# Designing a minibinder against GldC

How can one small protein suit a surface that is partly greasy and partly polar? This site on the bacterial gliding motility protein GldC mixes hydrophobic side chains with amides, charges and loop backbone. Covering the greasy parts releases water, but any polar group buried along the way needs a new hydrogen-bonding partner.

The structures and binding effects described here are computed, not measured, and may be mistaken.

Target sequence: MKKSEIKFIITLDDKKIPEKIEWDASVIQEQTTAANAVMIALWDAKEKNTLRIDLWTKSMMKEDMKKFYHQSFLCMADNFERATGDVETSRAMQNFAQTLGEKMNLVMENKFVALKNN

Starting binder, 93 residues: RSRLEAILEQLQAAVGDLVDKIEAKRQAPNFILVRFRYRVDGKPRSVLVRLAEIRRLSRDGDSPDALRAAIRYILENADELARLFPGNYRVED

Folding the sequences together gives this model.
Amino acid sequence: MKKSEIKFIITLDDKKIPEKIEWDASVIQEQTTAANAVMIALWDAKEKNTLRIDLWTKSMMKEDMKKFYHQSFLCMADNFERATGDVETSRAMQNFAQTLGEKMNLVMENKFVALKNN
Amino acid sequence: RSRLEAILEQLQAAVGDLVDKIEAKRQAPNFILVRFRYRVDGKPRSVLVRLAEIRRLSRDGDSPDALRAAIRYILENADELARLFPGNYRVED
């Protein structure tokens, strides 16, 4: 039996507001990484519901929170197809993520490119 | 010179000799998915991973030696990484 560990350490200020988030998911070597926001979603198989832990540091800017949500939607759309095999719903999720990006002025070209002349 | 081209040039300089091709797509500002096309025992293999994850593993950000070490680890351990973190690493033929 092999085990893997993911750790989160939340530093609070004197008013118990998150000031710093550090995390490590040791694959190669232990290395603590800083973050300003975290979304944790956990499937409780017994109760068949999703538990959420959502927090952010006081230094997290509102515009960065918008980017964080948009990028999270993109990840969920990408991973949904792999997790479920439901291509049609995944496409709908990807289309919605594109719409959100447009509304937030985060529209980018969504195609793989490579260096020319290689 | 686009932001994506600059990133591809950086990755090419670090690991171009380890792979057949490096592709990337920019899904949002600073949100870049990278595909490395390479070979294992003569058979083609691809691994997809976010640039941010590569940089996290490198510990020195954009240092060429650190990027090379992180990417080499990813290429050599792609199956294990994809089994442990199926949402972070994807292996394709």
């Amino acid at each position: 039996m092999k085990k893997s560990e993911i750790k989160f350490i939340i530093t609070l200020d004197d008013k118990k507001i998150p000031e710093k988030i550090e995390w490590d998911a040791s694959v190669i070597q232990e290395q603590t990484t800083a973050a300003n926001a975290v979304m944790i979603a956990l499937w409780d198989a017994k109760e068949k519901n999703t538990l959420r832990i959502d927090l952010w540091t006081k230094s997290m800017m509102k515009e960065d929170m918008k980017k964080f949500y948009h990028q999270s939607f993109l990840c969920m759309a990408d991973n949904f197809e792999r997790a479920t095999g439901d291509v049609e719903t995944s496409r709908a999720m990807q289309n919605f993520a594109q719409t959100l990006g447009e509304k937030m002025n985060l529209v980018m070209e969504n195609k793989f490119v490579a260096l020319k002349n290689n | 010179r686009s932001r994506l081209e600059a990133i591809l040039e950086q990755l090419q300089a670090a690991v171009g000799d380890l792979v057949d091709k490096i592709e990337a797509k920019r899904q949002a500002p600073n949100f870049i998915l990278v595909r490395f096309r390479y070979r294992v025992d003569g058979k083609p293999r691809s691994v997809l991973v976010r640039l941010a994850e590569i940089r996290r593993l490198s510990r020195d950000g954009d240092s060429p030696d650190a990027l090379r070490a992180a990417i080499r680890y990813i290429l050599e351990n792609a199956d294990e990484l994809a089994r442990l973190f199926p949402g972070n690493y994807r292996v394709e033929d």

Each round applies replacements to the current lead, initially the starting binder, and is judged against it.

## Round 1: A24L/R35Y

What happens with A24->L/R35->Y, in the binder's first and second strands?

Prediction: Predicted binding is greatly reduced, and the starting design stays. Originally, A24 makes a backbone hydrogen bond with target V113, and R35 rests against target F112. The variant cannot be placed reliably on the target. Larger or stiffer side chains may disturb this pairing, but neither replacement can be blamed individually.

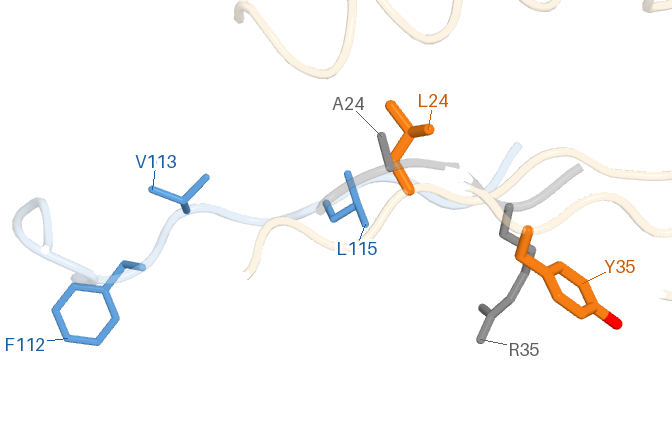
A24->L/R35->Y near target F112, V113 and L115, with old side chains gray, new ones orange and target residues blue. Only one of the repeated predictions is pictured each time, with dashes for its possible hydrogen bonds; some don't hold up in repeat predictions, and the text doesn't count them.

## Round 2: R26H

What does R26->H do in the first strand?

Prediction: The variant is a better predicted binder and becomes the current lead. Histidine lies against target M108, as arginine did, and its compact ring may suit methionine better than a long, charged chain. Elsewhere, binder R56 gains a backbone hydrogen bond to target Q31, while bonds to target Q29 and N79 disappear, so the cause is uncertain.

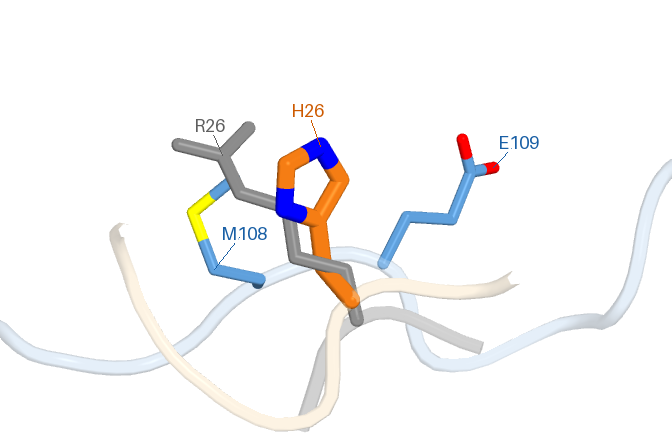
R26->H beside target M108 and E109.

## Round 3: R35L

How does R35->L fare in the second strand?

Prediction: Predicted affinity is lower, so arginine stays. Leucine only grazes target F112, and binder R56 loses its bond to target Q31. An aromatic ring might seem to invite a hydrophobic partner, but leucine probably lacks the reach of arginine, whose flat, charged tip can also interact favorably with rings.

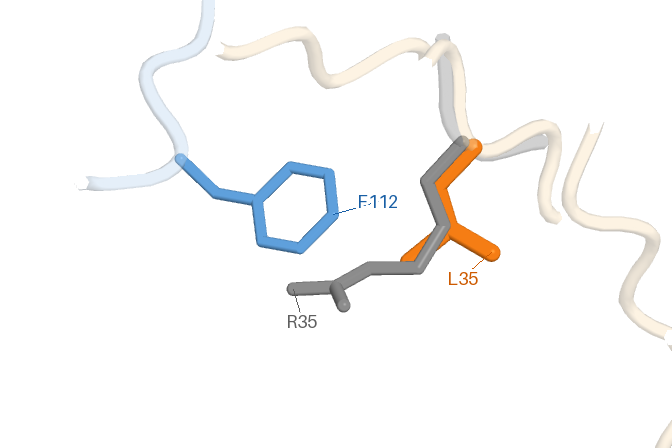
R35->L beside target F112.

## Round 4: G87S

What follows from G87->S, in the loop after the third helix?

Prediction: Predicted binding is improved, and serine is carried forward. Glycine makes only marginal contact with target N79, whereas serine hydrogen-bonds to it and sits against target C75. A small polar side chain seems to fill the space while giving the asparagine amide a partner.

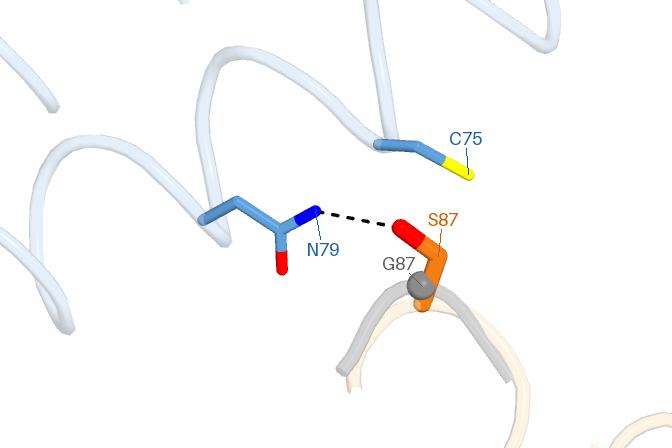
G87->S with target C75 and N79.

## Round 5: A6R/D41G

Does A6->R/D41->G, in the first helix and a loop, make a difference?

Prediction: Predicted binding is essentially unchanged, and neither replacement is kept. Neither position has lasting contact with GldC before or after, which may explain why the shift in charge matters little.

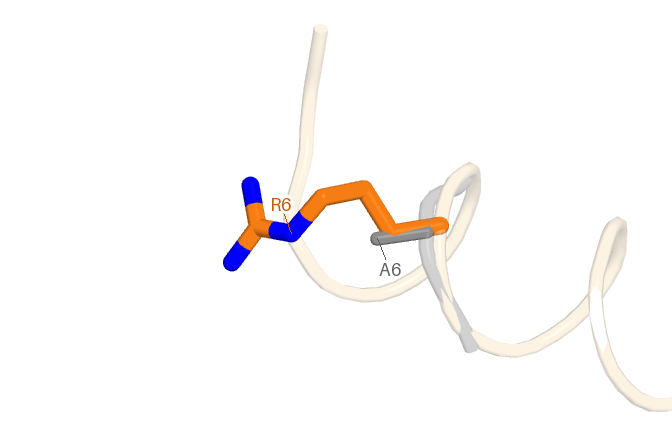
A6->R, with no target residue close enough to draw.

## Round 6: Q27Y/E53I/R59Y

What comes of Q27->Y/E53->I/R59->Y, in the first strand, second helix and following loop?

Prediction: This is a poorer predicted binder, and the current lead stands. Y27 improves on glutamine's faint contact with target L74, and also lies against and hydrogen-bonds to target D78. Y59 keeps arginine's contact with target Q31, while I53 gives up glutamate's light touch on target I28.

Meanwhile, binder F31 loses target L74, and binder R56 loses both target W23 and its bond to Q31. These losses may outweigh the local gain, though no single replacement is isolated.

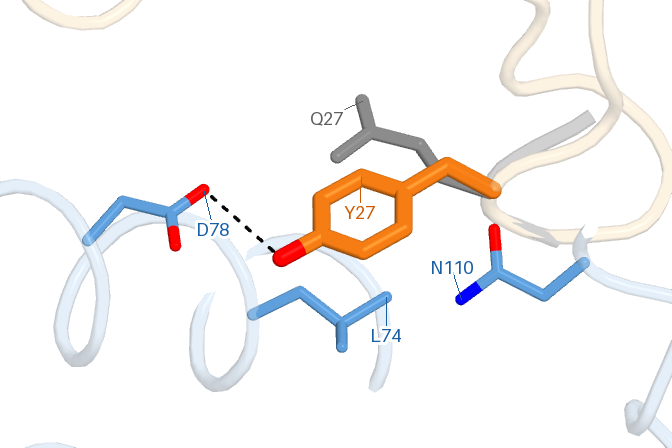
Q27->Y near target L74, D78 and N110.

## Round 7: D93N

What about D93->N, at the binder's C-terminus?

Prediction: Predicted affinity stays about level, so aspartate remains. The replacement removes a negative charge, but neither side chain engages the target consistently.

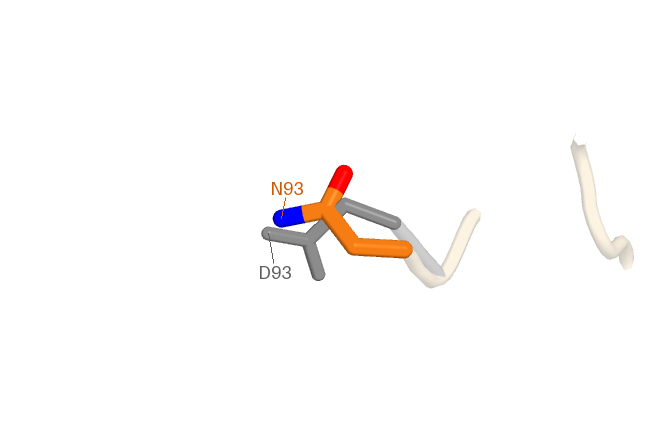
D93->N, with no target residue near enough to show.

## Round 8: S2T

How does the design respond to S2->T, near its N-terminus?

Prediction: There is no appreciable change in predicted binding, and serine stays. Threonine adds a methyl group at a position that has no steady target partner in either form.

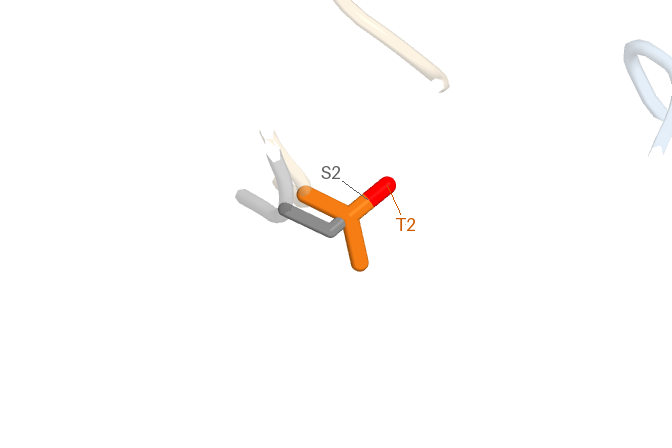
S2->T, with no target residue in drawing range.

## Round 9: L57F

What is the effect of L57->F in the second helix?

Prediction: The variant is about as good a predicted binder as the current lead and is not adopted. Leucine rests on target I28, whereas phenylalanine merely brushes target Q31, and binder R59 loses its own contact with Q31. The contacts do not explain why these losses cost so little.

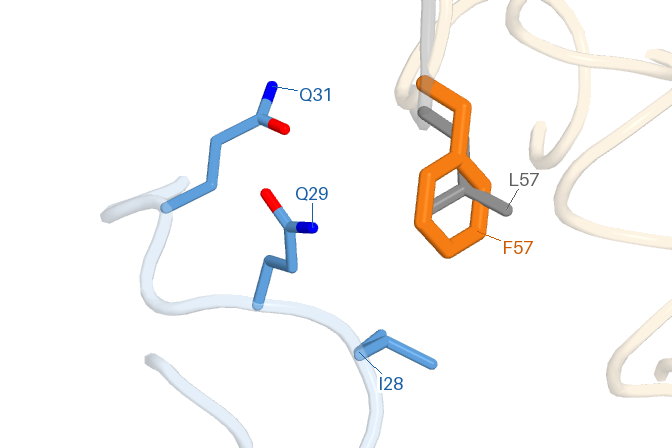
L57->F near target I28, Q29 and Q31.

## Round 10: D41G

What does the loop replacement D41->G do by itself?

Prediction: Predicted binding is effectively unchanged, and the current lead is retained. As in round 5, neither aspartate nor the more flexible glycine makes sustained contact with GldC.

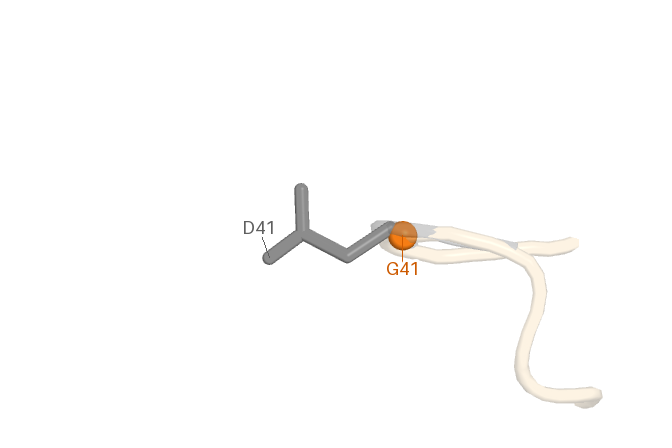
D41->G, with no target residue close enough to appear.

## Round 11: R3E/K21W/L57F

How does R3->E/K21->W/L57->F fare, across the first helix, first strand and second helix?

Prediction: Predicted affinity is higher, and all three replacements enter the current lead. W21 settles against target A114, which lysine hardly reaches. Position 57 trades target I28 for Q29, while position 3 remains without a steady partner. Binder E23 also gains contact with target A114, and binder E80 with target I28.

Fuller coverage of A114 may help, but the gain belongs to the combination. L57->F alone made little difference.

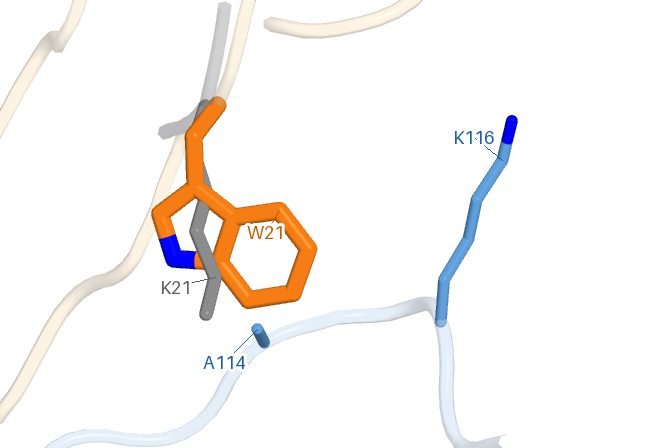
K21->W beside target A114 and K116.

## Round 12: W21R

What happens when W21->R changes that first-strand position again?

Prediction: Predicted binding is about the same, and tryptophan stays. Arginine lies against target N118 instead of A114, and binder E23 also loses A114. One contact may compensate for another, which suggests that neither the aromatic ring nor coverage of A114 by these residues is essential.

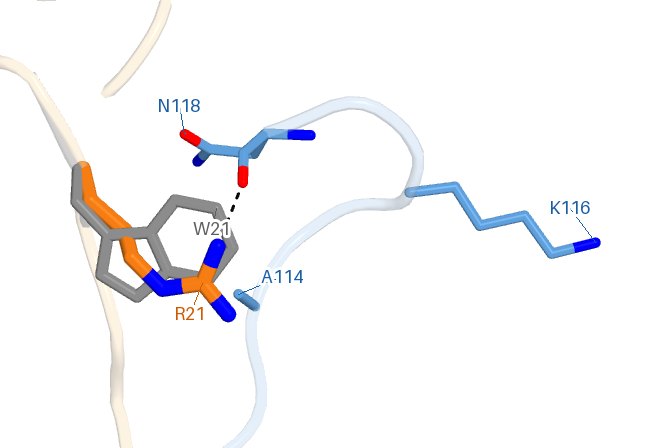
W21->R near target A114, K116 and N118.

## Round 13: E5K/I22T/R50Y

What results from E5->K/I22->T/R50->Y, in the first helix and the first and third strands?

Prediction: The variant is a much poorer predicted binder and is set aside. K5 loses glutamate's slight contact with target L115, and Y50, like arginine, only skims target C75. Where isoleucine brushes target V113 and A114, T22 forms a backbone hydrogen bond with L115 and also bonds to target N117.

Binder Q12, V19 and D20 gain contacts around target K116 and N117, but binder L48 loses target F112. That loss may matter more than the new bonds to the target's tail, although the contacts leave so large a drop unexplained.

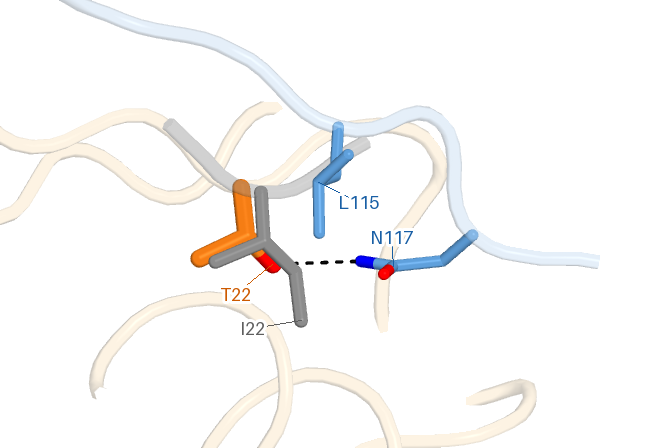
I22->T with target L115 and N117.

## Round 14: P29M/R90E

Where does P29->M/R90->E, in a loop and the fourth strand, leave the design?

Prediction: Predicted binding is improved, and both replacements are carried forward. M29 keeps proline's contacts with target L106 and M108, reaches target K67, and makes backbone hydrogen bonds with target Q71 and L106. Unlike proline, methionine has a backbone NH to donate. Binder N30 gains a bond to target K67, and W21 and I22 engage target N118, although binder E23 loses A114.

E90 has no stable target contact. It gives up arginine's salt bridge with target D78 but removes a positive charge close to target R82. Either the new loop contacts or relief of that repulsion could account for the gain.

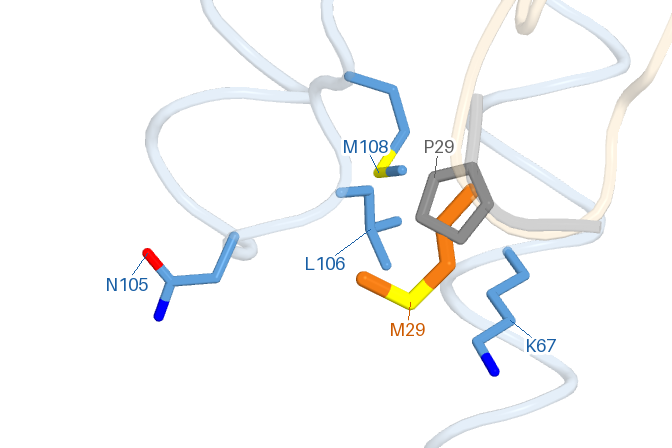
P29->M among target K67, N105, L106 and M108.

## Round 15: R35Q

How does R35->Q play out in the second strand?

Prediction: Predicted affinity is far lower, so arginine is retained. Glutamine fails to hold contact with target F112. Binder E5 and E9 lose target L115, and W21 loses target N118, while binder Q12 picks up L115 and, along with G16, bonds to target N117. As with leucine, a shorter, uncharged side chain seems unable to stand in for arginine against the ring.

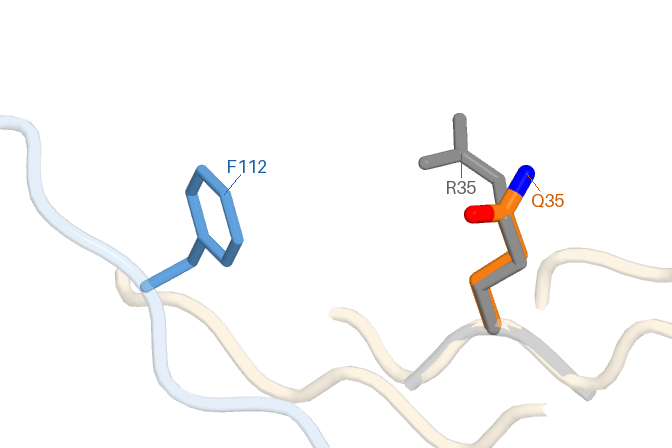
R35->Q beside target F112.

## Round 16: I22Y/A28I/R50P

What is the outcome of I22->Y/A28->I/R50->P, in the first and third strands?

Prediction: Predicted binding is sharply reduced, and the current lead stays. Beforehand, I22 has a backbone hydrogen bond to target N118, A28 lightly touches target H70, L74, L106 and M108, and R50 grazes target C75. The variant has no dependable modelled placement. Isoleucine could crowd the space around alanine, or proline could disrupt its strand, but the effects cannot be separated.

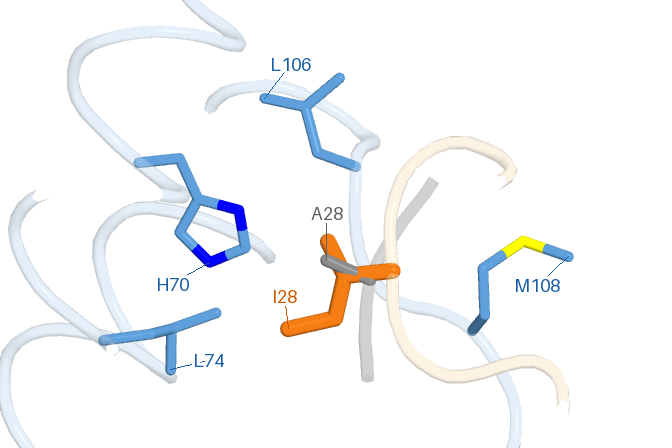
A28->I laid onto the earlier design's pose, near target H70, L74, L106 and M108.

## The resulting design

The best design comes from round 14 and carries R3->E/K21->W/R26->H/P29->M/L57->F/G87->S/R90->E. It is a far better predicted binder than the start, with a confidently modelled interface.

Final sequence: RSELEAILEQLQAAVGDLVDWIEAKHQAMNFILVRFRYRVDGKPRSVLVRLAEIRRFSRDGDSPDALRAAIRYILENADELARLFPSNYEVED

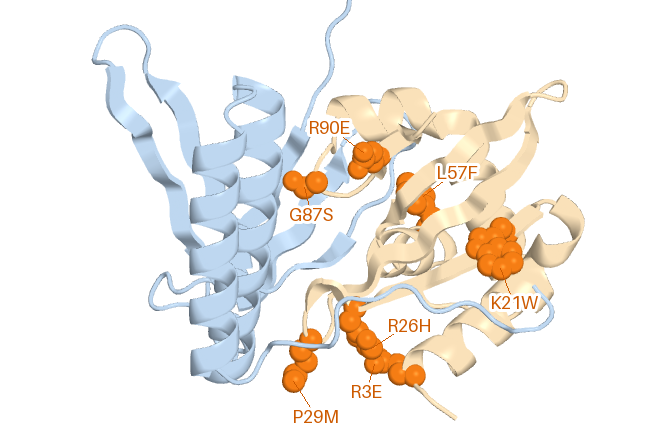
The final complex, with the target pale blue, the binder pale orange and side chains that differ from the start as orange spheres.

## What does GldC want from a binder?

The predictions favor a binder that follows the target's C-terminal stretch. Binder A24 pairs with the backbone of target V113, L4 and L8 supply hydrophobic contact around V113 to L115, and E23, K25, R35 and L48 surround target F112. Position 35 does best with long, charged arginine, while position 21 accepts tryptophan or arginine.

Single replacements support a compact histidine at binder position 26, against target M108, and a small, hydrogen-bonding serine at 87, beside target C75 and N79. Flexible methionine at 29 and the loss of arginine at 90 are favored as a pair. Binder F31 on target Q71 and C75, R56 on target W23 and T33, and Y73, L81 and L84 around target I28 extend the modelled interface.

The predictions argue against shortening R35 and against trading established packing for extra hydrogen bonds. Bulk at binder positions 24 and 28 and proline at 50 deserve caution, though each appears only in combination. The replacements tried at 2, 6, 41 and 93, away from the interface, offer no predicted gain.